Editing a nanobody against the regulator HspR

The target is HspR, a MerR family transcriptional regulator from Micrococcales, possibly just one domain of it: MDADTPVFAIAAAAKLSGLHPQTLRQYDRIGLVVPGRTPGGSRRYSHRNIEQLREVAQLSSEGVSLPAIARLLDLEDENRMLRDRVIALESALRAERENRPGVRVFAAGAAGVVPMPTGRRIRRSTELVLWSPRSGA

The starting nanobody is: QVQLVESGGGLVQPGGSLRLSCAASGFTISDYDMYWVRQAPGKGPEWLSHMSAKSGATKYTDSVKGRFTISRDNAKNTLYLQMNSLKPDDTAVYYCVARDSSYTYETYWGQGTQVTVSS

Backbone model:
């Protein structure tokens, strides 16, 4: 289940975070931990929201100031968004390189010429290796 | 460019009064939901009071209702918290918070001002 999927009603989120439901509402109002909403307007908390609620409690007990806690939560959210973006871009790049026209190699053998994925070799008696770009530009 | 600066904190005896100020720059406070929030040592944040951007309506948590009054001066772009009948339990760092309700729900925090209520 995706950590960002809003699944928990406020009562369940309060139980999982060890906080009162009114505290969760107050944190939402001031923008400290902001859950998703159902079409009916009810608050729904994700797993990430639960971890944020626990982090507020822990950092507060360590004497970290509220502005510092708020900034840390914002930076953590940005870091997660950027990591997800990198994963998506790396996946798209891999797909483009595997399917890019003109990066196909052919192997010759007793059965004739067959197309092969770049970098693969047939384990047969004789093999012709064509030059291909190692990095797609 | 957005800045909130709290002032007016200090040491006061039980039963005393203080007025906190929060000077805002880089935005117009009447366009934002404005809050006072405090944090006592070792405790989580406690929402105290809210002034609504659109209506100017005010709300208070039960522990301060009747003792604290939120107000604003739009000409000075400044939010206030008048605190009367102060108790040792009111000892905390007090923060001014502004929340943009329009597009991004961005939240701005001041640096805080210390209030200490002790005999």
């Amino acid at each position: 289940m995706d950590a960002d999927t809003p699944v928990f009603a406020i009562a369940a989120a309060a139980k999982l975070s060890g906080l009162h439901p009114q505290t969760l509402r107050q944190y939402d109002r001031i923008g400290l931990v902001v859950p998703g909403r159902t079409p009916g307007g009810s608050r729904r908390y994700s797993h990430r929201n639960i971890e944020q609620l626990r982090e507020v409690a822990q950092l507060s007990s360590e004497g970290v100031s509220l502005p510092a806690i708020a900034r840390l939560l914002d930076l953590e959210d940005e870091n997660r968004m950027l990591r997800d973006r990198v994963i998506a871009l790396e996946s798209a790049l891999r797909a483009e390189r595997e399917n890019r026209p003109g990066v196909r190699v052919f192997a010759a053998g007793a059965a004739g010429v067959v197309p092969m994925p770049t970098g693969r070799r047939i384990r047969r008696s004789t093999e012709l290796v064509l030059w291909s770009p190692r990095s797609g530009a | 460019q957005v800045q909130l600066v709290e002032s007016g904190g200090g040491l006061v005896q039980p039963g005393g009064s203080l007025r906190l100020s929060c000077a805002a720059s880089g935005f117009t406070i009447s366009d934002y939901d404005m809050y006072w929030v405090r944090q006592a040592p070792g405790k989580g944040p406690e929402w105290l009071s809210h002034m609504s951007a659109k209506s100017g309506a005010t709300k208070y948590t039960d522990s301060v209702k009747g003792r604290f009054t939120i107000s604003r001066d739009n000409a000075k772009n400044t939010l206030y918290l008048q605190m009367n009948s102060l108790k040792p339990d009111d000892t905390a760092v007090y923060y001014c918070v502004a929340r943009d309700s329009s597009y991004t729900y961005e939240t701005y925090w001041g640096q805080g001002t210390q209030v200490t209520v002790s005999s």

The site includes the target's helical stretch from Gln26 to Ile30, the loop residue Gly31, and a nonpolar patch at Leu66, Pro67 and Ala70. Nanobody framework residues cover much of it, joined by Tyr35 in CDR1 and Arg99 in CDR3. Numbering runs sequentially along each chain, not by an antibody scheme. All structures and binding outcomes here are computed, and none is measured. Each mutant is made from, and compared with, the incumbent, the best design so far.

1. What does Y35H do? The binder's Tyr35 hydrogen-bonds to the backbone of target Arg29 and rests against Ile30. Result: predicted affinity increases, and the mutant becomes the incumbent. His35 gives up the hydrogen bond but lies against both Arg29 and Ile30, so the smaller ring probably fits this helix better.

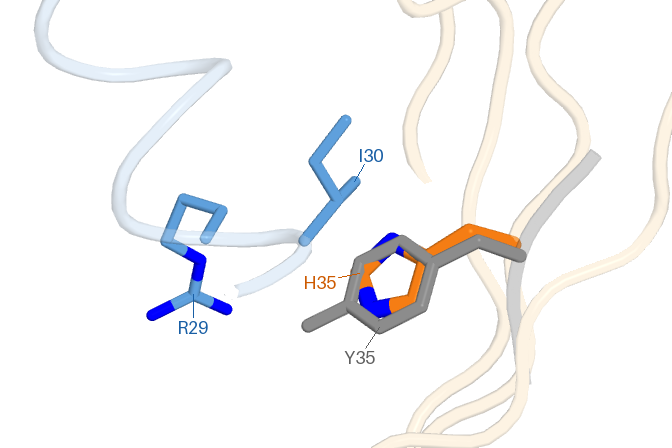
Y35H beside target Arg29 and Ile30, with the old side chain gray, the new one orange and target residues blue. Only one of the repeated predictions is pictured each time, with dashes for its possible hydrogen bonds; the discussion ignores those that don't recur across predictions.

2. What follows from H50N with T107R? The binder's His50, in CDR2, has no lasting target contact, while Thr107, in CDR3, only grazes Ile30 and Gly31. Result: the mutant scores above the incumbent, and both edits carry forward. Arg107 lies against target Gly31, hydrogen-bonds to its backbone and forms a salt bridge with Asp74. Asn50 stays off the target. Elsewhere, binder Arg99 gains a salt bridge to Asp28 and Tyr105 meets Val34. The new charge pairs are a plausible cause, but neither edit is tested alone.

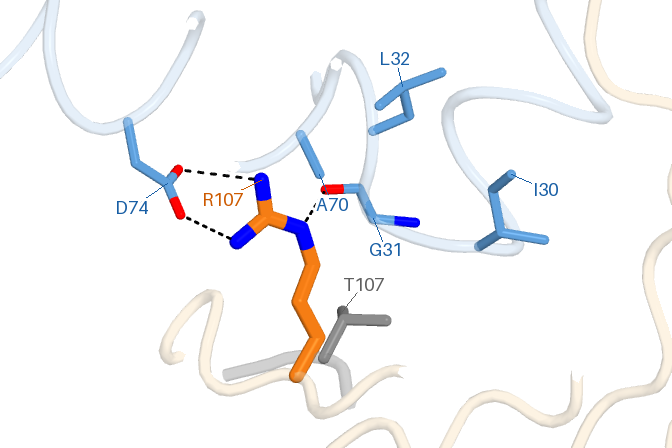
T107R near target Gly31 and Asp74.

3. How does R99H with R107S fare? The binder's Arg99 hydrogen-bonds to the backbone of target Asp28 and Arg29, pairs with Asp28's charge and touches Gly31. Arg107 holds Gly31 and Asp74. Result: predicted affinity decreases sharply. His99 just leans on Ile30, and Ser107 hydrogen-bonds to that residue's backbone. Both salt bridges vanish, though the cost cannot be split between the edits.

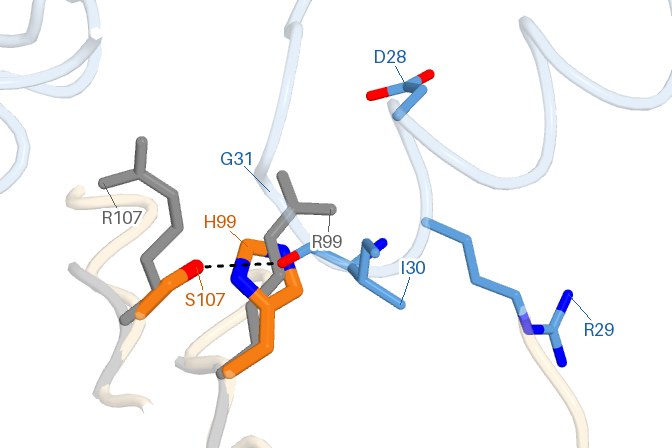
R99H and R107S near target Asp28 to Gly31, with the old binder laid onto the new pose.

4. What about R99D, a charge reversal at the binder arginine that meets target Asp28, Arg29 and Gly31? Result: this mutant scores far below the incumbent. Asp99 hardly reaches Arg29, and binder Arg107 loses its bonds to Gly31 and Asp74. A short acid cannot donate hydrogen bonds to backbone carbonyls, and Asp28 may repel it.

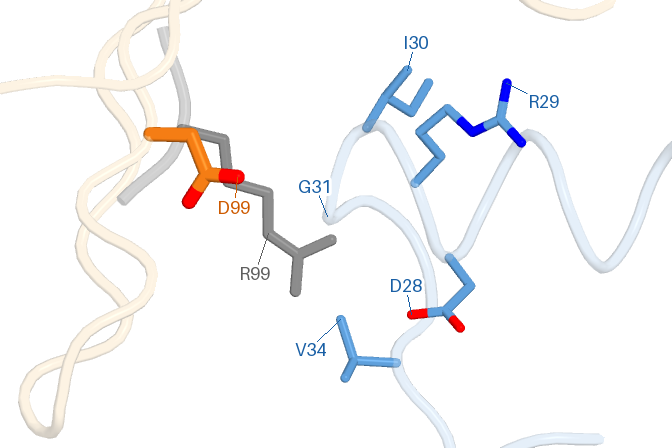
R99D beside target Asp28, Arg29 and Gly31.

5. What happens with H35D and R107N together? The binder's His35 touches target Arg29, and Arg107 links Gly31 and Asp74. Result: there is a large decrease in predicted affinity. Asp35 forms a salt bridge with Arg29, while Asn107 hydrogen-bonds to the Ile30 backbone and misses Asp74. The new charge pair evidently does not make up for what the two edits remove.

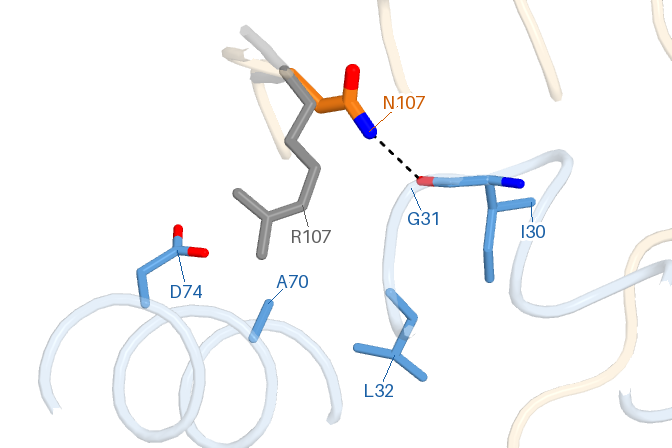
R107N near target Ile30, Gly31 and Asp74.

6. How does R99K with Y105R compare? The binder's Arg99 bonds to target Asp28 and Arg29, and Tyr105, in CDR3, lies against Val34. Result: predicted affinity is about the same, and the incumbent stays. Lys99 keeps only the Gly31 contact, and Arg105 finds no stable partner. The contacts do not explain why these losses cost so little.

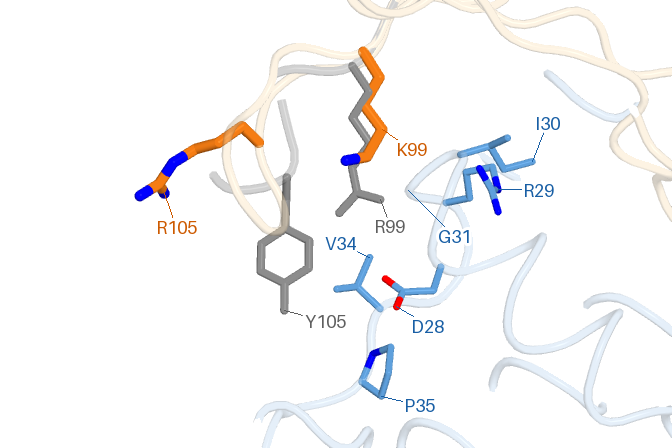
R99K and Y105R near target Asp28, Arg29, Gly31 and Val34.

7. What comes of Y105I with R107K? The binder's Tyr105 touches target Val34, and Arg107 engages Gly31 and Asp74. Result: the mutant scores roughly level with the incumbent and is not adopted. Ile105 sits clear of the target. Lys107 drops the backbone hydrogen bond but retains the Gly31 contact and Asp74 salt bridge, which may be the more important features.

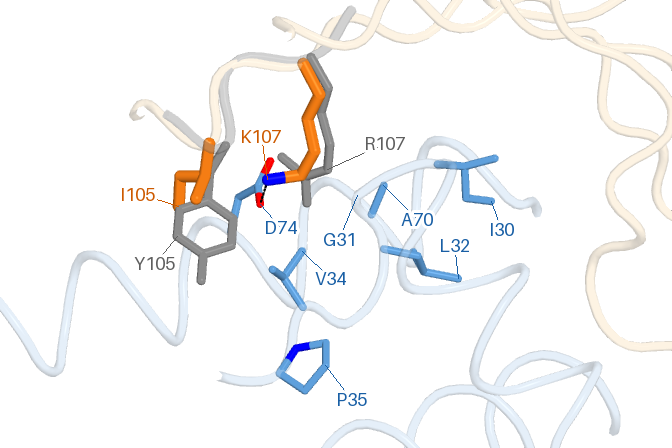
R107K and Y105I near target Gly31, Val34 and Asp74.

8. What does R99K do alone, replacing the binder arginine that holds target Asp28, Arg29 and Gly31? Result: predicted affinity decreases. Lys99 makes the backbone hydrogen bonds here and touches Gly31, but the Asp28 salt bridge goes, as does binder Tyr105's contact with Val34. Arginine's broad, flat tip probably suits this spot better than a single amino group. Arg105 may have offset the cost in mutant 6, although no contact shows how.

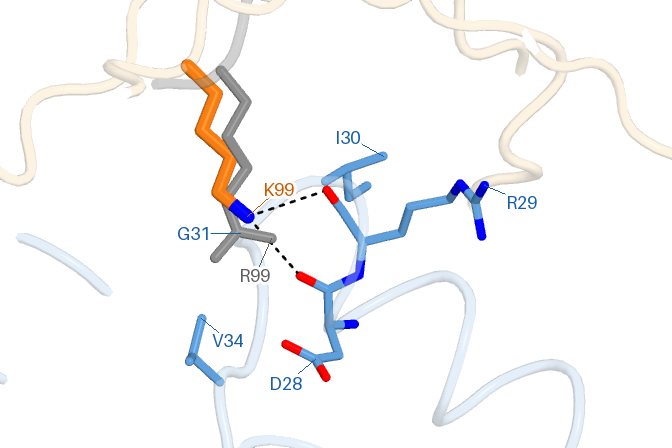
R99K beside target Asp28, Arg29 and Gly31.

9. How does R107Y perform, putting a ring where the binder's Arg107 meets target Gly31 and Asp74? Result: it scores far below the incumbent. Tyr107 still covers Gly31 but makes neither the hydrogen bond nor the salt bridge. Other contacts go too, including binder Gln39's hydrogen bond to the Val64 backbone. Bulk seems a poor substitute for positive charge here.

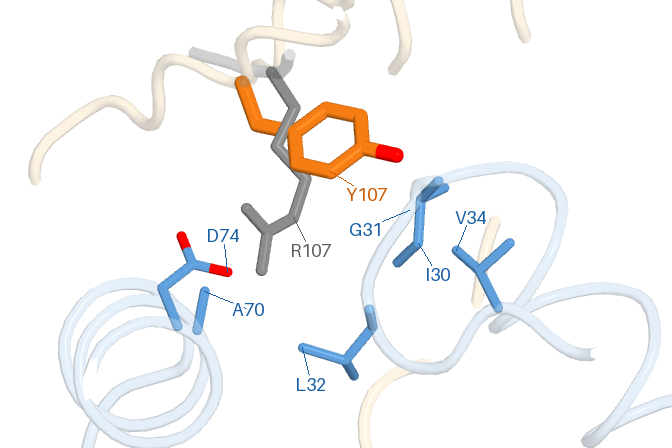
R107Y near target Gly31 and Asp74.

10. What does R107K do alone? The binder's Arg107 has its hydrogen bond and packing at target Gly31 and its salt bridge to Asp74. Result: predicted affinity increases, making this mutant the incumbent. Lys107 keeps the packing and salt bridge. The hydrogen bond disappears, along with binder Arg99's salt bridge and Tyr105's Val34 contact, so the contacts do not account for the gain. Ile105 may have masked this benefit in mutant 7.

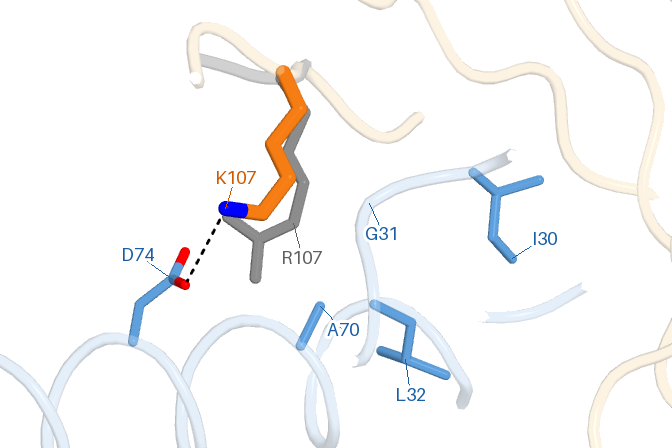
R107K near target Gly31 and Asp74.

11. What is the effect of H35L, where the binder's His35 rests on target Arg29 and Ile30? Result: the mutant scores below the incumbent. Leu35 only brushes those residues, and the framework contacts rearrange, with binder Gln39 losing its backbone hydrogen bonds to Val64 and Leu66. A branched side chain may seat the nanobody less well than the small, flat ring.

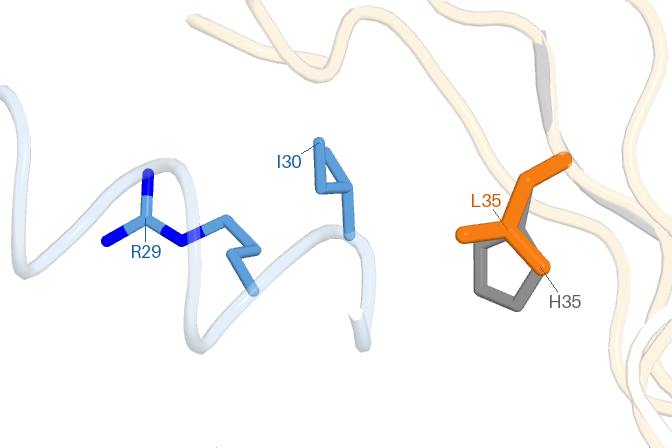
H35L beside target Arg29 and Ile30, with the old binder laid onto the new pose.

12. What about Y105R alone, given that the binder's Tyr105 now has no lasting target contact? Result: predicted affinity is essentially unchanged, so the incumbent remains. Arg105 skims target Asp74 and Asp77, apparently too loosely for the opposite charges to help.

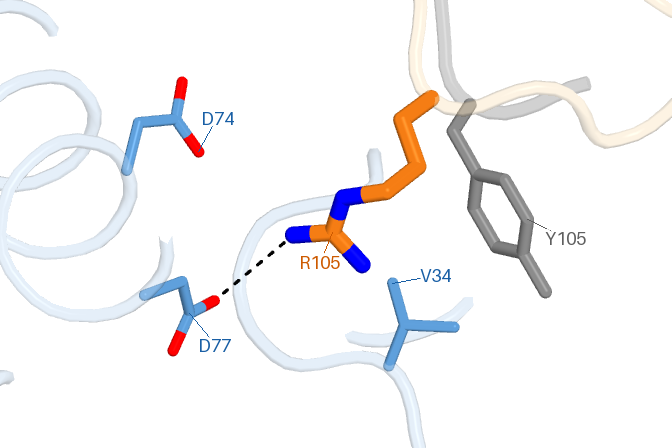
Y105R near target Val34, Asp74 and Asp77.

13. How does R99Q with K107R fare? The binder's Arg99 hydrogen-bonds to the backbone of target Asp28 and Arg29, and Lys107 meets Gly31 and Asp74. Result: predicted affinity decreases steeply. Arg107 keeps the salt bridge and regains its Gly31 hydrogen bond, but Gln99 has only glancing contacts. Arginine at 107 served in an earlier incumbent, which points to Gln99 as the likelier main cause.

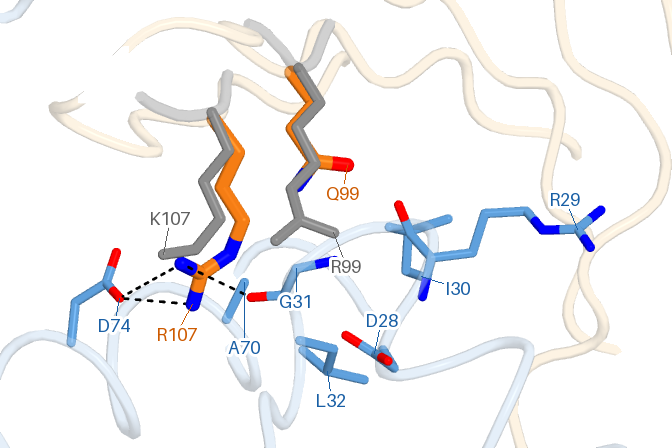
K107R and R99Q near target Asp28, Arg29, Gly31 and Asp74.

14. What does Y105F do, taking the hydroxyl from a binder tyrosine that is not steadily touching the target? Result: the mutant scores about even with the incumbent and is set aside. Phe105 also stays out of contact, so the hydroxyl appears to matter little.

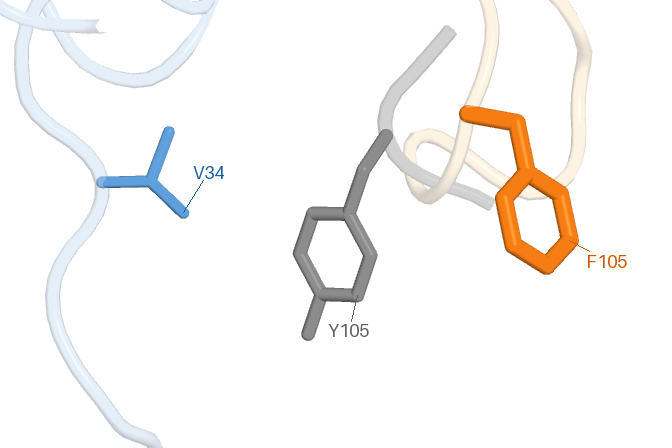
Y105F near target Val34.

15. What follows from R99T with Y105S? The binder's Arg99 holds target Asp28, Arg29 and Gly31, while Tyr105 is unengaged. Result: predicted affinity decreases. Thr99 rests on Ile30 without the backbone hydrogen bonds, and Ser105 has no steady partner. Single edits at 105 make little difference, so Thr99 is probably responsible.

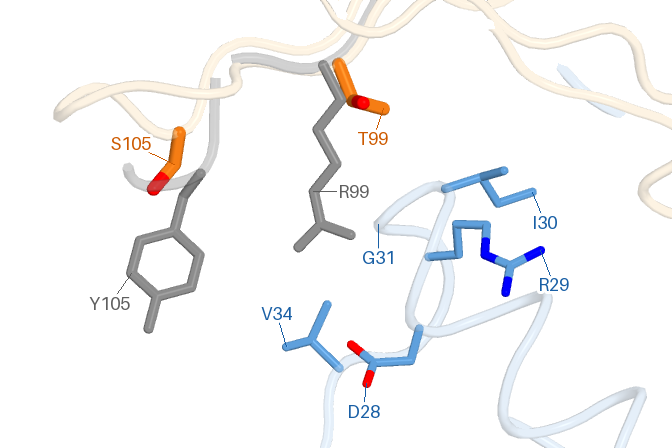
R99T and Y105S near target Asp28 to Gly31 and Val34.

16. How does H35Y with R99S compare? The binder's His35 lies on target Arg29 and Ile30, and Arg99 bonds to the Asp28 and Arg29 backbone. Result: the mutant scores far below the incumbent. Of its two partners, Tyr35 keeps only Ile30, and Ser99 loses touch with the target. Both edits may contribute, since one undoes an earlier gain and the other removes hydrogen bonds.

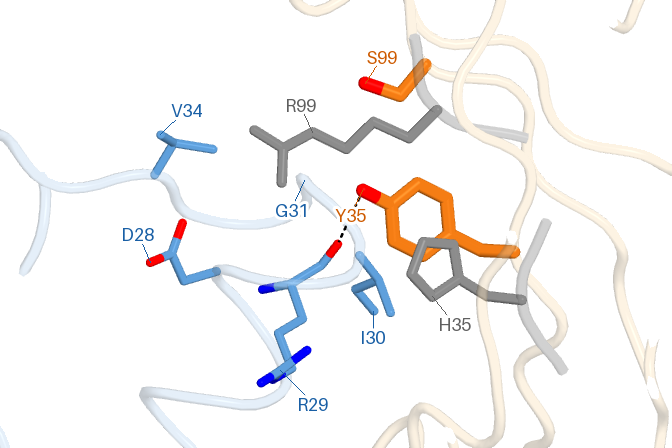
R99S and H35Y near target Asp28, Arg29 and Ile30.

17. What does R99Q do alone, in place of the binder arginine bonded to the backbone of target Asp28 and Arg29? Result: predicted affinity decreases greatly. Gln99 hydrogen-bonds to the Gly31 backbone instead. Shorter and uncharged, it seems unable to stand in for arginine, and this edit could by itself account for mutant 13.

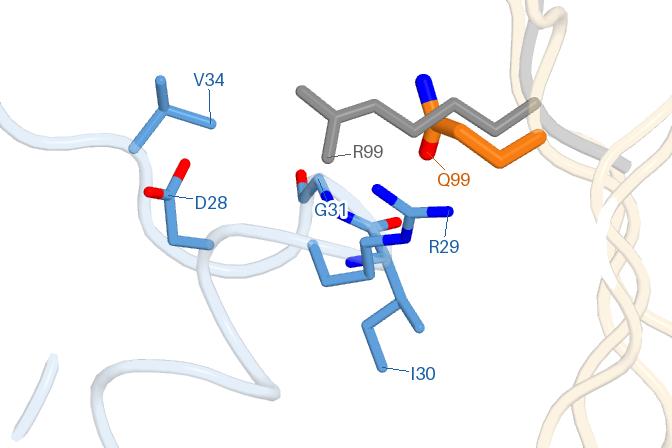
R99Q beside target Asp28, Arg29 and Gly31.

The best design overall is mutant 10, carrying Y35H, H50N and T107K relative to the start: QVQLVESGGGLVQPGGSLRLSCAASGFTISDYDMHWVRQAPGKGPEWLSNMSAKSGATKYTDSVKGRFTISRDNAKNTLYLQMNSLKPDDTAVYYCVARDSSYTYEKYWGQGTQVTVSS

It scores far above the starting nanobody in predicted affinity, with moderate confidence in the modelled interface.

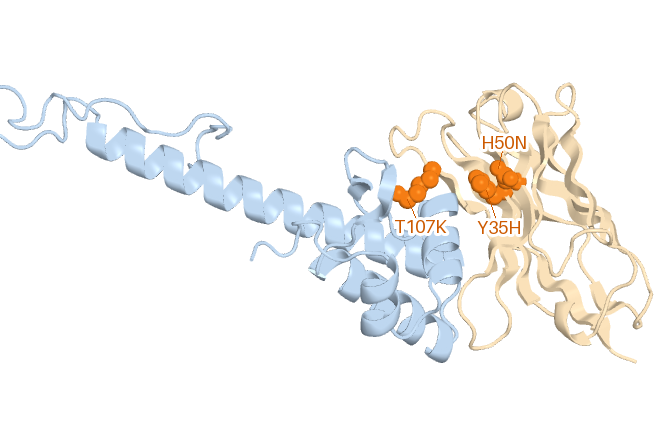
The whole final complex, with the target pale blue, the binder pale orange and side chains that differ from the start as orange spheres.

What does this target want from a binder? The predictions favor arginine at binder position 99, hydrogen-bonding to the backbone of target Asp28 and Arg29. At 107 they favor a long, positive side chain that passes Gly31 to reach Asp74, with lysine ahead of arginine. At 35 they favor histidine, lying against Arg29 and Ile30.

The framework supplies the rest, though no edit tests it. Binder Val37, Pro45, Trp47, Tyr95 and Trp109 cover a largely nonpolar surface around target Ile30 and Leu66, and Gln39 hydrogen-bonds to the backbone of Val64 and Leu66. Position 105 offers no predicted gain, and the value of Asn50 is unresolved.

The predictions argue against shorter, neutral or acidic residues at 99, where even lysine falls short on its own, against losing the positive charge at 107, and against tyrosine or leucine at 35.